Target, the ATP synthase delta subunit from Geovibrionaceae: MKENIIASRYAQALFSEAKSDGKAEDVIAQLSAISALYDASEDFKVLVKNPLIKKEAKQSVIDELKNRGALDEFLYKFLTLLVSKNRLSLLHLIAEQVIAMDMKDKGKAEAFVTVASPLDDASKSSLNDVLSKLTGKKITIRETVDASILGGVIAQVESSLYDASVKGQLNKIKEQLI

Starting binder, a 70-residue minibinder: MNAIRKAIKRLLEVAKKAPPKNRIFILNLIIYFIEKELSKPDGITEEDRKFLEKYLEEVEKELKEQEEKQ

The two are predicted to dock like this:
């Protein structure tokens, strides 16, 4: 709980400064890669999370990444700040929040789509067009098949629910007939 | 071993989606990861070593191509 609040403050500051300097794309790409490294490398995860590892050892790895050309100067300074504040352990949370802020800022969203049977490509394209018009956002569809909806489509985009399922239409008719 | 293969594929996909100038940073990060895995004194099998060495060569080729485009 408290870690999410502290991470949010760092994420907001990082994203705001990156946008101001015209570096938001660079920051997102590098954070995405660093997050993937964190997930993939047990040694890197331990370095980030373990409070018993000294600041100098954490900083040495950050320096190595910079010297190898795996970090630009902007992100190198940010990671160095996290090490100096003993907050490198928040890196994964900060990265997630910055990436989410960037998606929202670009008018992008995922649509979590539930269908009774798999969509063909033409249907996916048509649904994308409809959801893009309804939301005003650039949509990426994430499909789940669930026969219990009987037919049609349920789409969730952020906080908005678009229920065009057969089950949903039957429920609406039931409510009207009381 | 499947975790290492998944990790490299994930990082390569991140590199493919990134703008061209950022691919160099990501390829260098992948090289860092592979070299650290290869340097483990007792943590890899010969099969894992061959896989990592093959991918290191492929990533180094891609890095060279990206640098020529810059």
């Amino acid at each position: 709980m408290k870690e999410n609040i502290i991470a949010s403050r760092y994420a907001q500051a990082l994203f705001s400064e990156a946008k101001s300097d015209g570096k938001a794309e660079d920051v997102i790409a590098q954070l995405s890669a660093i997050s993937a490294l964190y997930d993939a490398s047990e040694d890197f995860k331990v370095l980030v999370k373990n409070p018993l590892i000294k600041k100098e050892a954490k900083q040495s790895v950050i320096d190595e990444l910079k010297n190898r050309g795996a970090l630009d100067e902007f992100l190198y300074k940010f990671l160095t700040l996290l090490v100096s504040k003993n907050r490198l352990s928040l890196l994964h949370l900060i990265a997630e929040q910055v990436i989410a802020m960037d998606m929202k800022d670009k008018g992008k969203a995922e649509a979590f789509v539930t269908v009774a049977s798999p969509l063909d490509d033409a249907s996916k394209s048509s649904l994308n067009d409809v959801l893009s018009k309804l939301t005003g956002k650039k949509i990426t569809i994430r499909e789940t098949v669930d026969a219990s909806i009987l037919g049609g489509v349920i789409a969730q985009v952020e906080s908005s629910l678009y229920d065009a399922s057969v089950k949903g239409q039957l429920n609406k008719i039931k409510e009207q007939l009381i | 071993m499947n975790a290492i293969r998944k990790a490299i594929k994930r990082l390569l996909e991140v590199a493919k989606k990134a703008p061209p100038k950022n691919r160099i940073f990501i390829l260098n990060l992948i090289i860092y990861f592979i070299e650290k895995e290869l340097s483990k004194p007792d943590g890899i099998t010969e099969e894992d070593r061959k896989f990592l060495e093959k991918y290191l060569e492929e990533v180094e080729k891609e890095l060279k191509e990206q640098e020529e485009k810059q």

The site was a largely helical patch of the target. Its middle was nonpolar, formed by A29, A33, I34, A36, L37, A40, L65 and A70, and around it lay the charged E25, D26, D39, D43, E64 and R68. The binder met this surface with its first two helices and the loop between them. All structures and binding effects described here were model predictions, and experiments might show otherwise.

The first mutant combined the swaps F33Y and E57K. The binder's F33 had rested against the target's L37, A40 and S41, while E57, on the third helix, had no lasting contact with the target. Introduced into the starting design, the pair produced a predicted gain in binding, and this mutant became the running best. Y33 kept the same neighbors, K57 stayed clear of the target, and the binder's L11 lost its contact with the target's A33. A ring with a hydroxyl may suit a spot where nonpolar surface meets a serine, but the contacts did not explain the gain, and neither swap was tested alone.

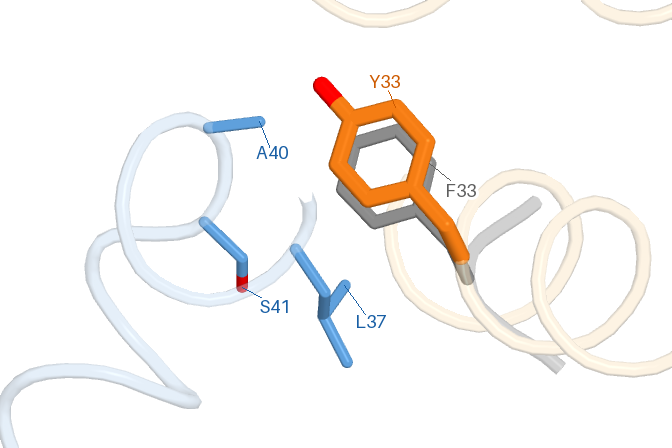
F33Y beside the target's L37, A40 and S41, with the old side chain in gray, the new one in orange and target residues in blue. Throughout, dashed lines are the polar contacts of just the one model drawn; a bond that most other predictions lack is treated as absent in the text.

P19N changed the loop proline that lay against the target's E25. In the model, it appeared to have no effect on binding and was not kept. The asparagine only grazed E25 and D26. Small additions elsewhere, including a hydrogen bond from the binder's N22 to the target's Q30, brought no net advantage.

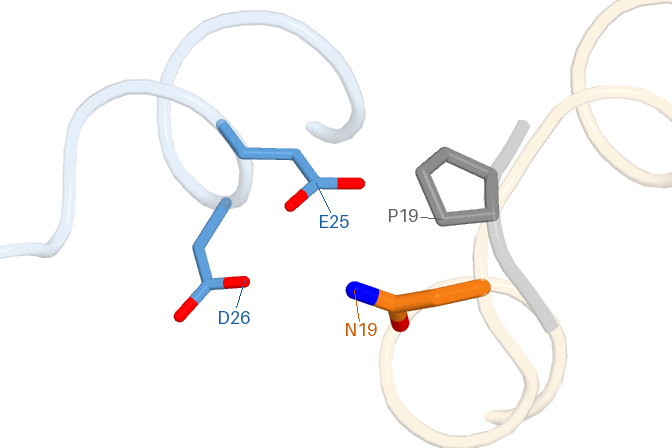
P19N with the target's E25 and D26.

R10T, L29R and K40S came together. The binder's R10 had sat near the like charge of the target's R142, L29 had nestled among the target's A33, I34, L37 and A70, and K40 had formed a salt bridge with the target's D43. Computationally, this mutant bound far less favorably than the running best and was discarded. No reliable binding mode emerged. A long, charged arginine in a nonpolar hollow was a plausible cause, although the other swaps could have contributed.

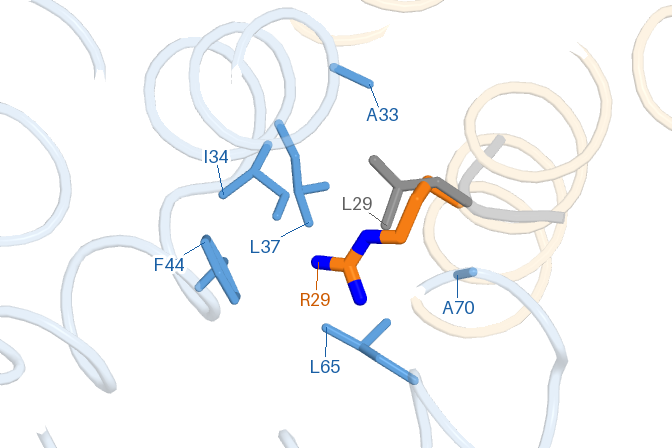
L29R, superimposed on the earlier design's pose, among the target's A33, I34, L37, F44, L65 and A70.

F25Y added a hydroxyl to a binder ring that lay across the target's Q30, A70, L71 and D72. Placed in the running best, it seemed inconsequential for predicted binding and was set aside. The tyrosine covered the same residues, suggesting that the shared ring did the work.

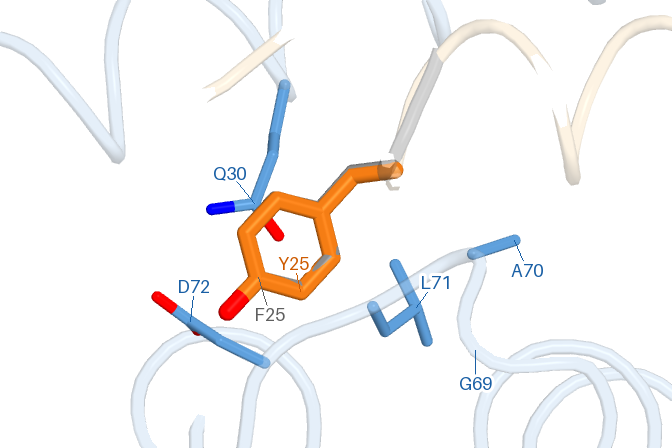
F25Y with the target's Q30 and G69 through D72.

K21L replaced a lysine at the start of the binder's second helix that had paired with the target's E25 and D26. The swap produced a large loss in computed binding and was rejected. Leucine made no persistent contact with the target. Being shorter and uncharged, it had little to offer two carboxylates, so the lost salt bridges probably accounted for the result.

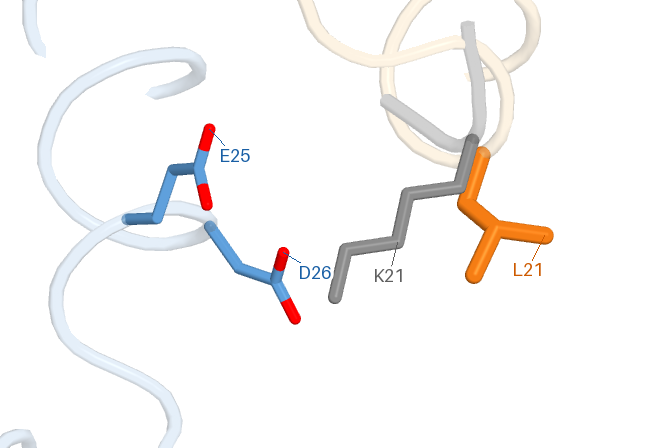
K21L with the target's E25 and D26.

A7L and R10I both altered the binder's first helix, where A7 had touched the target's A40 and R10 had lain near the target's R142. Together they appeared to impair predicted binding severely, and they were dropped. The model could not place the mutant with confidence. Relieving a possible repulsion was evidently not enough. The leucine may have crowded a close approach between helices, or the arginine may have been useful at this polar edge.

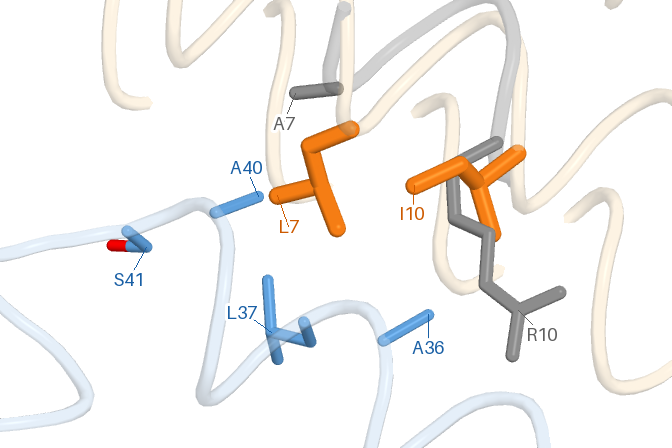
A7L and R10I, overlaid on the earlier design's pose, near the target's A36, L37, A40 and S41.

The next mutant joined L11F to P19N and F25Y. The binder's L11 had touched the target's A36, while P19 still lay against E25 and F25 across Q30, A70, L71 and D72. Computationally, it bound favorably compared with the running best, and all three swaps were carried forward. F11 reached the target's L37 as well as A36, N19 formed a hydrogen bond with E25, and Y25 kept its partners. The binder's R10 also gained a hydrogen bond to the target's S35. Since P19N and F25Y had each been neutral alone, wider nonpolar coverage by F11 was an attractive explanation, but the swaps may have acted jointly.

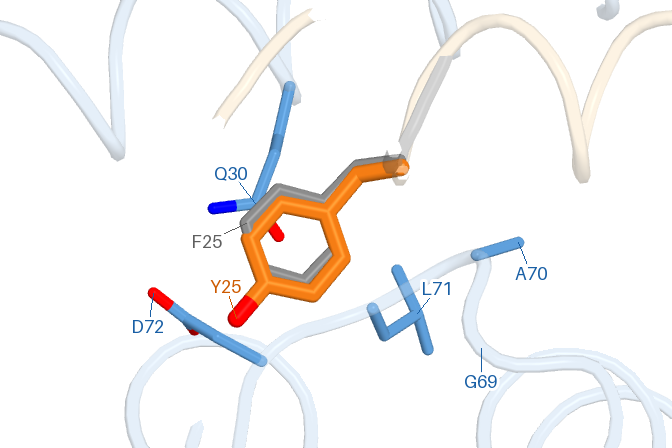
F25Y in the triple mutant, beside the target's Q30 and G69 through D72.

S39A removed a hydroxyl late in the binder's second helix, at a position with no regular target contact. It seemed to make no difference to modelled binding and was not adopted. The alanine also stayed away from the target. The binder's R10 and K36 came near the like charges of the target's R142 and R68, respectively, without an evident penalty.

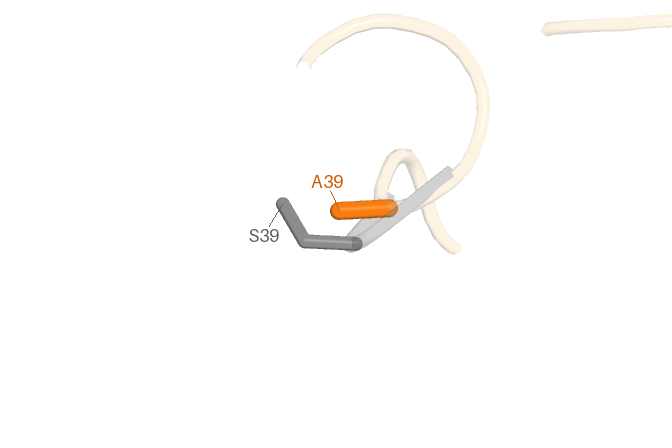
S39A, with no target residue near enough to be drawn.

A7L was then paired with K36Q. The binder's A7 had only brushed the target's A40, and K36 had formed a salt bridge with the target's E64. Introduced into the running best, the two produced a steep loss in predicted binding and were discarded. L7 now pressed against A40, but Q36 scarcely reached E64. The binder's R10 lost its hydrogen bond to the target's S35, while K40 gained a salt bridge to the target's D43. The new contacts apparently did not compensate for the broken charge pair, for added bulk at position 7, or for both.

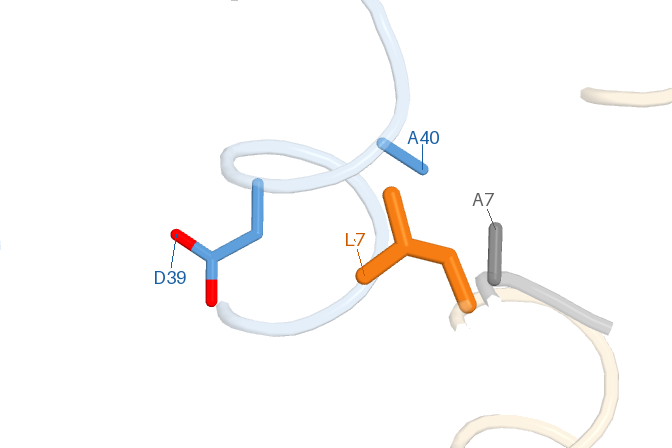
A7L with the target's D39 and A40.

N22K and Y32R put positive charges at two positions on the binder's second helix. N22 had hydrogen-bonded to the target's D26 and touched A29, and Y32 had lain against the target's L37, E64, L65 and R68. The pair appeared to impair computed binding greatly and was rejected. No dependable pose was found. Although acidic partners were near both positions, lysine may have been too long for the asparagine's place, and arginine gave up an aromatic face while bringing its charge near R68.

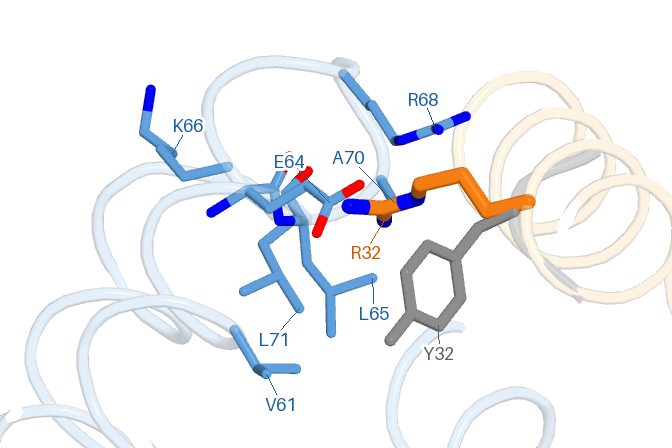
Y32R, laid onto the earlier design's pose, near the target's V61, E64, L65, R68 and A70.

N22Y and Y32D revisited the same positions, replacing the hydrogen-bond partner of the target's D26 and the ring beside its L37 and L65. Computationally, this mutant bound much less favorably than the running best and was not kept. Its placement was likewise uncertain. Both replacements at 22 were larger than asparagine, and both at 32 exchanged a ring for a charge. A need for compactness at 22 or for aromatic packing at 32 would therefore fit both mutants, though the two could not be separated.

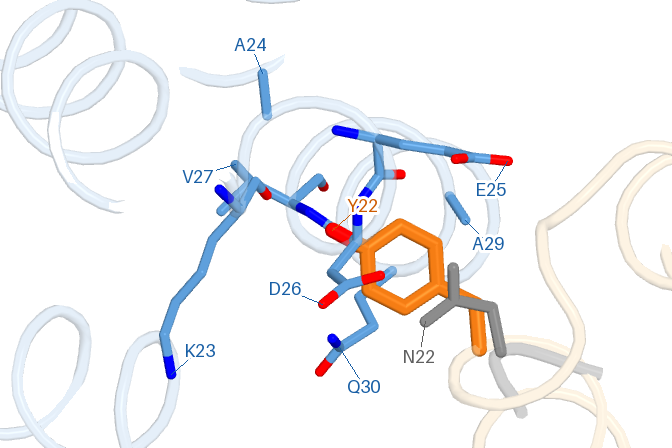
N22Y, set on the earlier design's pose, beside the target's K23 through V27, A29 and Q30.

V14L lengthened a side chain on the binder's first helix that had touched the target's S32 and A33. It seemed favorable to predicted binding and gave the new running best. L14 retained only the contact with S32. The binder's R10 also lost its hydrogen bond to the target's S35, and I26 its contact with the target's A29, so the contacts did not account for the gain. Leucine generally suits a helix better than the beta-branched valine, which may have helped.

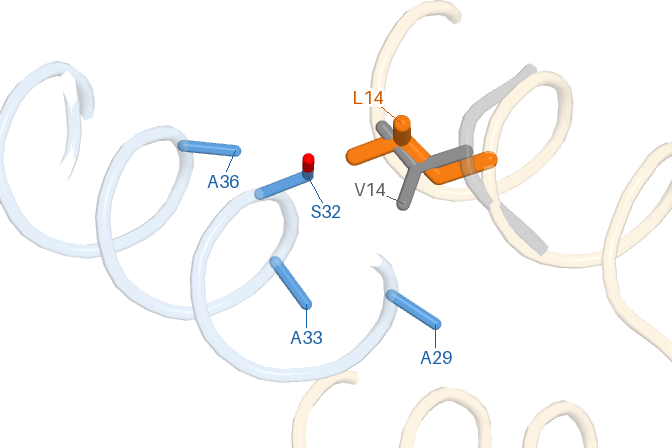
V14L with the target's A29, S32, A33 and A36.

E13A removed a charge from the neighboring binder position, which had no sustained contact with the target. It produced no net change in computed binding and was left out. Alanine made no contact either, consistent with a position outside the interface.

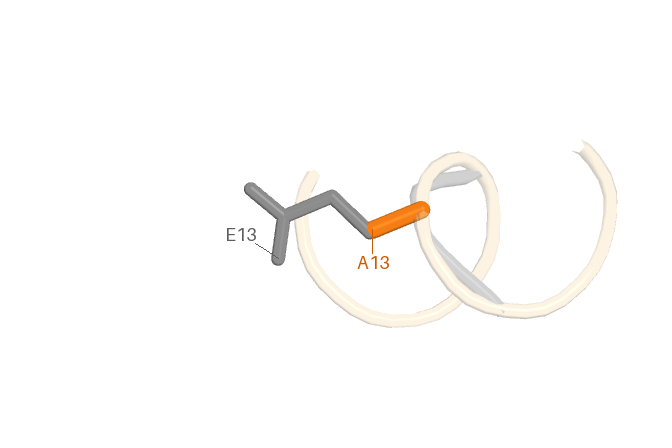
E13A, with no target residue close enough to show.

M1D changed the binder's first residue, which had also stayed clear of the target. It appeared to leave predicted binding unchanged and was not retained. The aspartate found no partner, presumably because this end of the chain lay off the site.

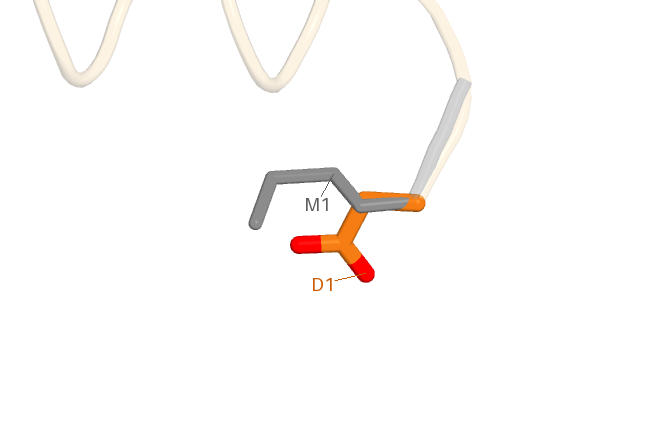
M1D, with no target residue within drawing range.

L29D altered only the binder leucine seated among the target's A33, I34, L37 and A70. Computationally, the mutant bound far less favorably than the running best and was discarded. The model found no convincing pose. This swap showed that a change at 29 alone could undo the predicted interface, probably because it removed nonpolar packing and left a charge where nothing could pair with it.

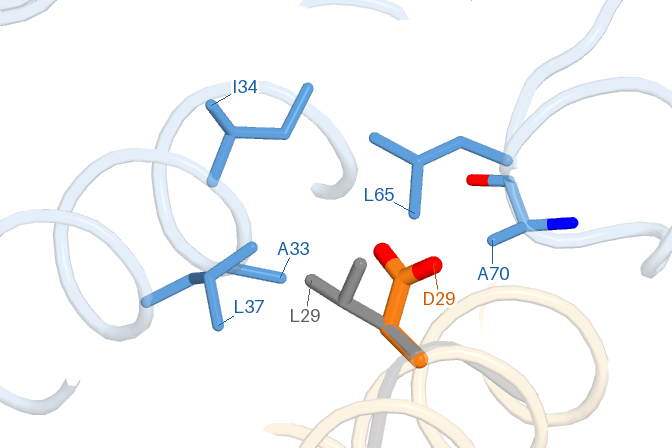
L29D, superimposed on the earlier design's pose, among the target's A33, I34, L37, L65 and A70.

E53K reversed a charge on the binder's third helix, at a residue that had not engaged the target. It seemed inconsequential for modelled binding and was not carried forward. The lysine also made no lasting contact, so the sign of this charge apparently mattered little.

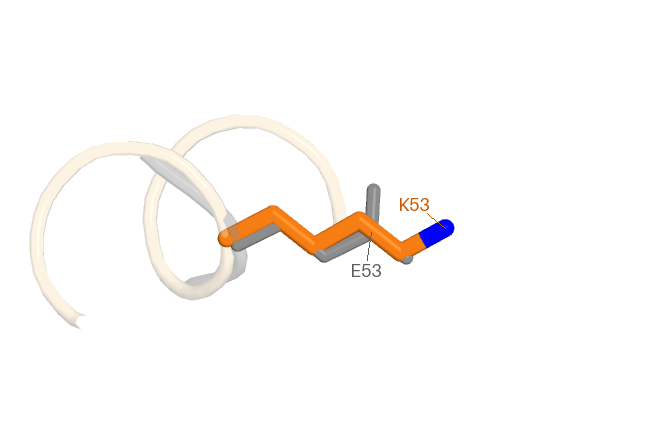
E53K, with no target residue near enough to appear.

A7F was combined with L29G. The binder's A7 had lightly touched the target's A40, and L29 had filled the space among the target's A33, I34, L37 and A70. The pair produced a large loss in predicted binding and was rejected. F7 lay against the target's D39 and A40, whereas G29 kept only a faint contact with A70. Glycine probably left the hollow empty and may have loosened the helix, although the bulk of F7 could have shared the blame.

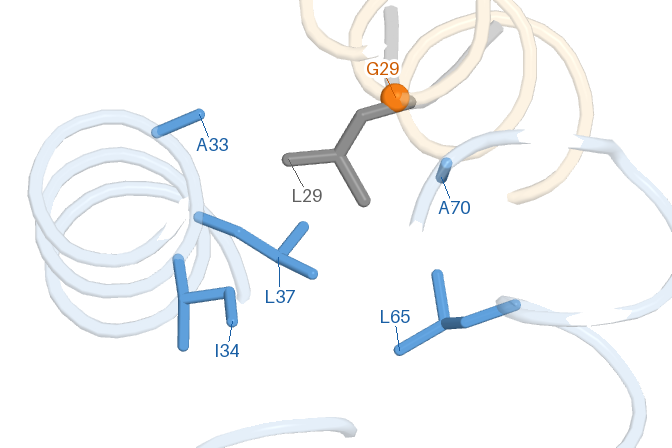
L29G with the target's A33, I34, L37, L65 and A70.

The best design overall carried L11F, V14L, P19N, F25Y, F33Y and E57K. It was predicted to bind far better than the starting design, with a confidently modelled interface.

Its sequence: MNAIRKAIKRFLELAKKANPKNRIYILNLIIYYIEKELSKPDGITEEDRKFLEKYLKEVEKELKEQEEKQ

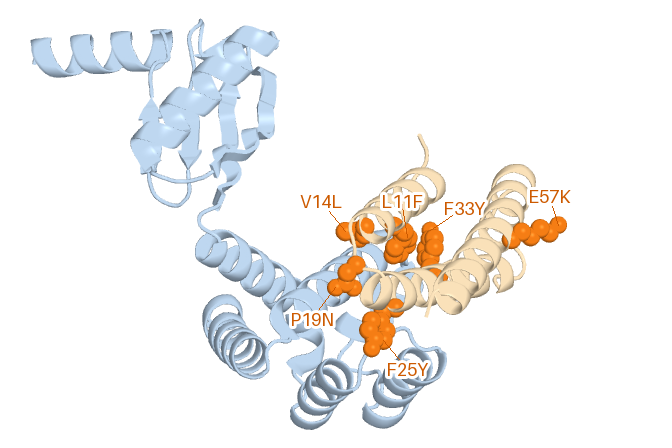
The whole final complex, with the target in pale blue, the binder in pale orange and side chains that differ from the start as orange spheres.

The predictions favored a binder that covered the target's nonpolar center with its second helix. Leucine at binder position 29 filled the hollow formed by the target's A33, I34, L37 and A70, flanked by aromatic rings at 25, 32 and 33. Phenylalanine and tyrosine served equally at 25. On the first helix, leucine was preferred to valine at 14, and phenylalanine at 11 belonged to a favorable combination.

Around that center, the predictions favored polar side chains matched to the target's rim. The clearest case was the binder's K21 opposite the target's D26. The best design also paired its N19 with E25, N22 with D26, R10 with D39, K36 with E64 and E35 with R68, while its N28 hydrogen-bonded to the backbone of R68 and G69, though these pairings were not individually shown to be necessary.

The changes most clearly to be avoided were a charge at binder position 29 and loss of the lysine at 21. Glycine at 29, larger residues at 7 or 22, a charge in place of the ring at 32, and removal of R10, K36 or K40 were also suspect, but appeared only in combinations. Swaps at 1, 13, 39 and 53, away from the target, left predicted binding essentially unchanged.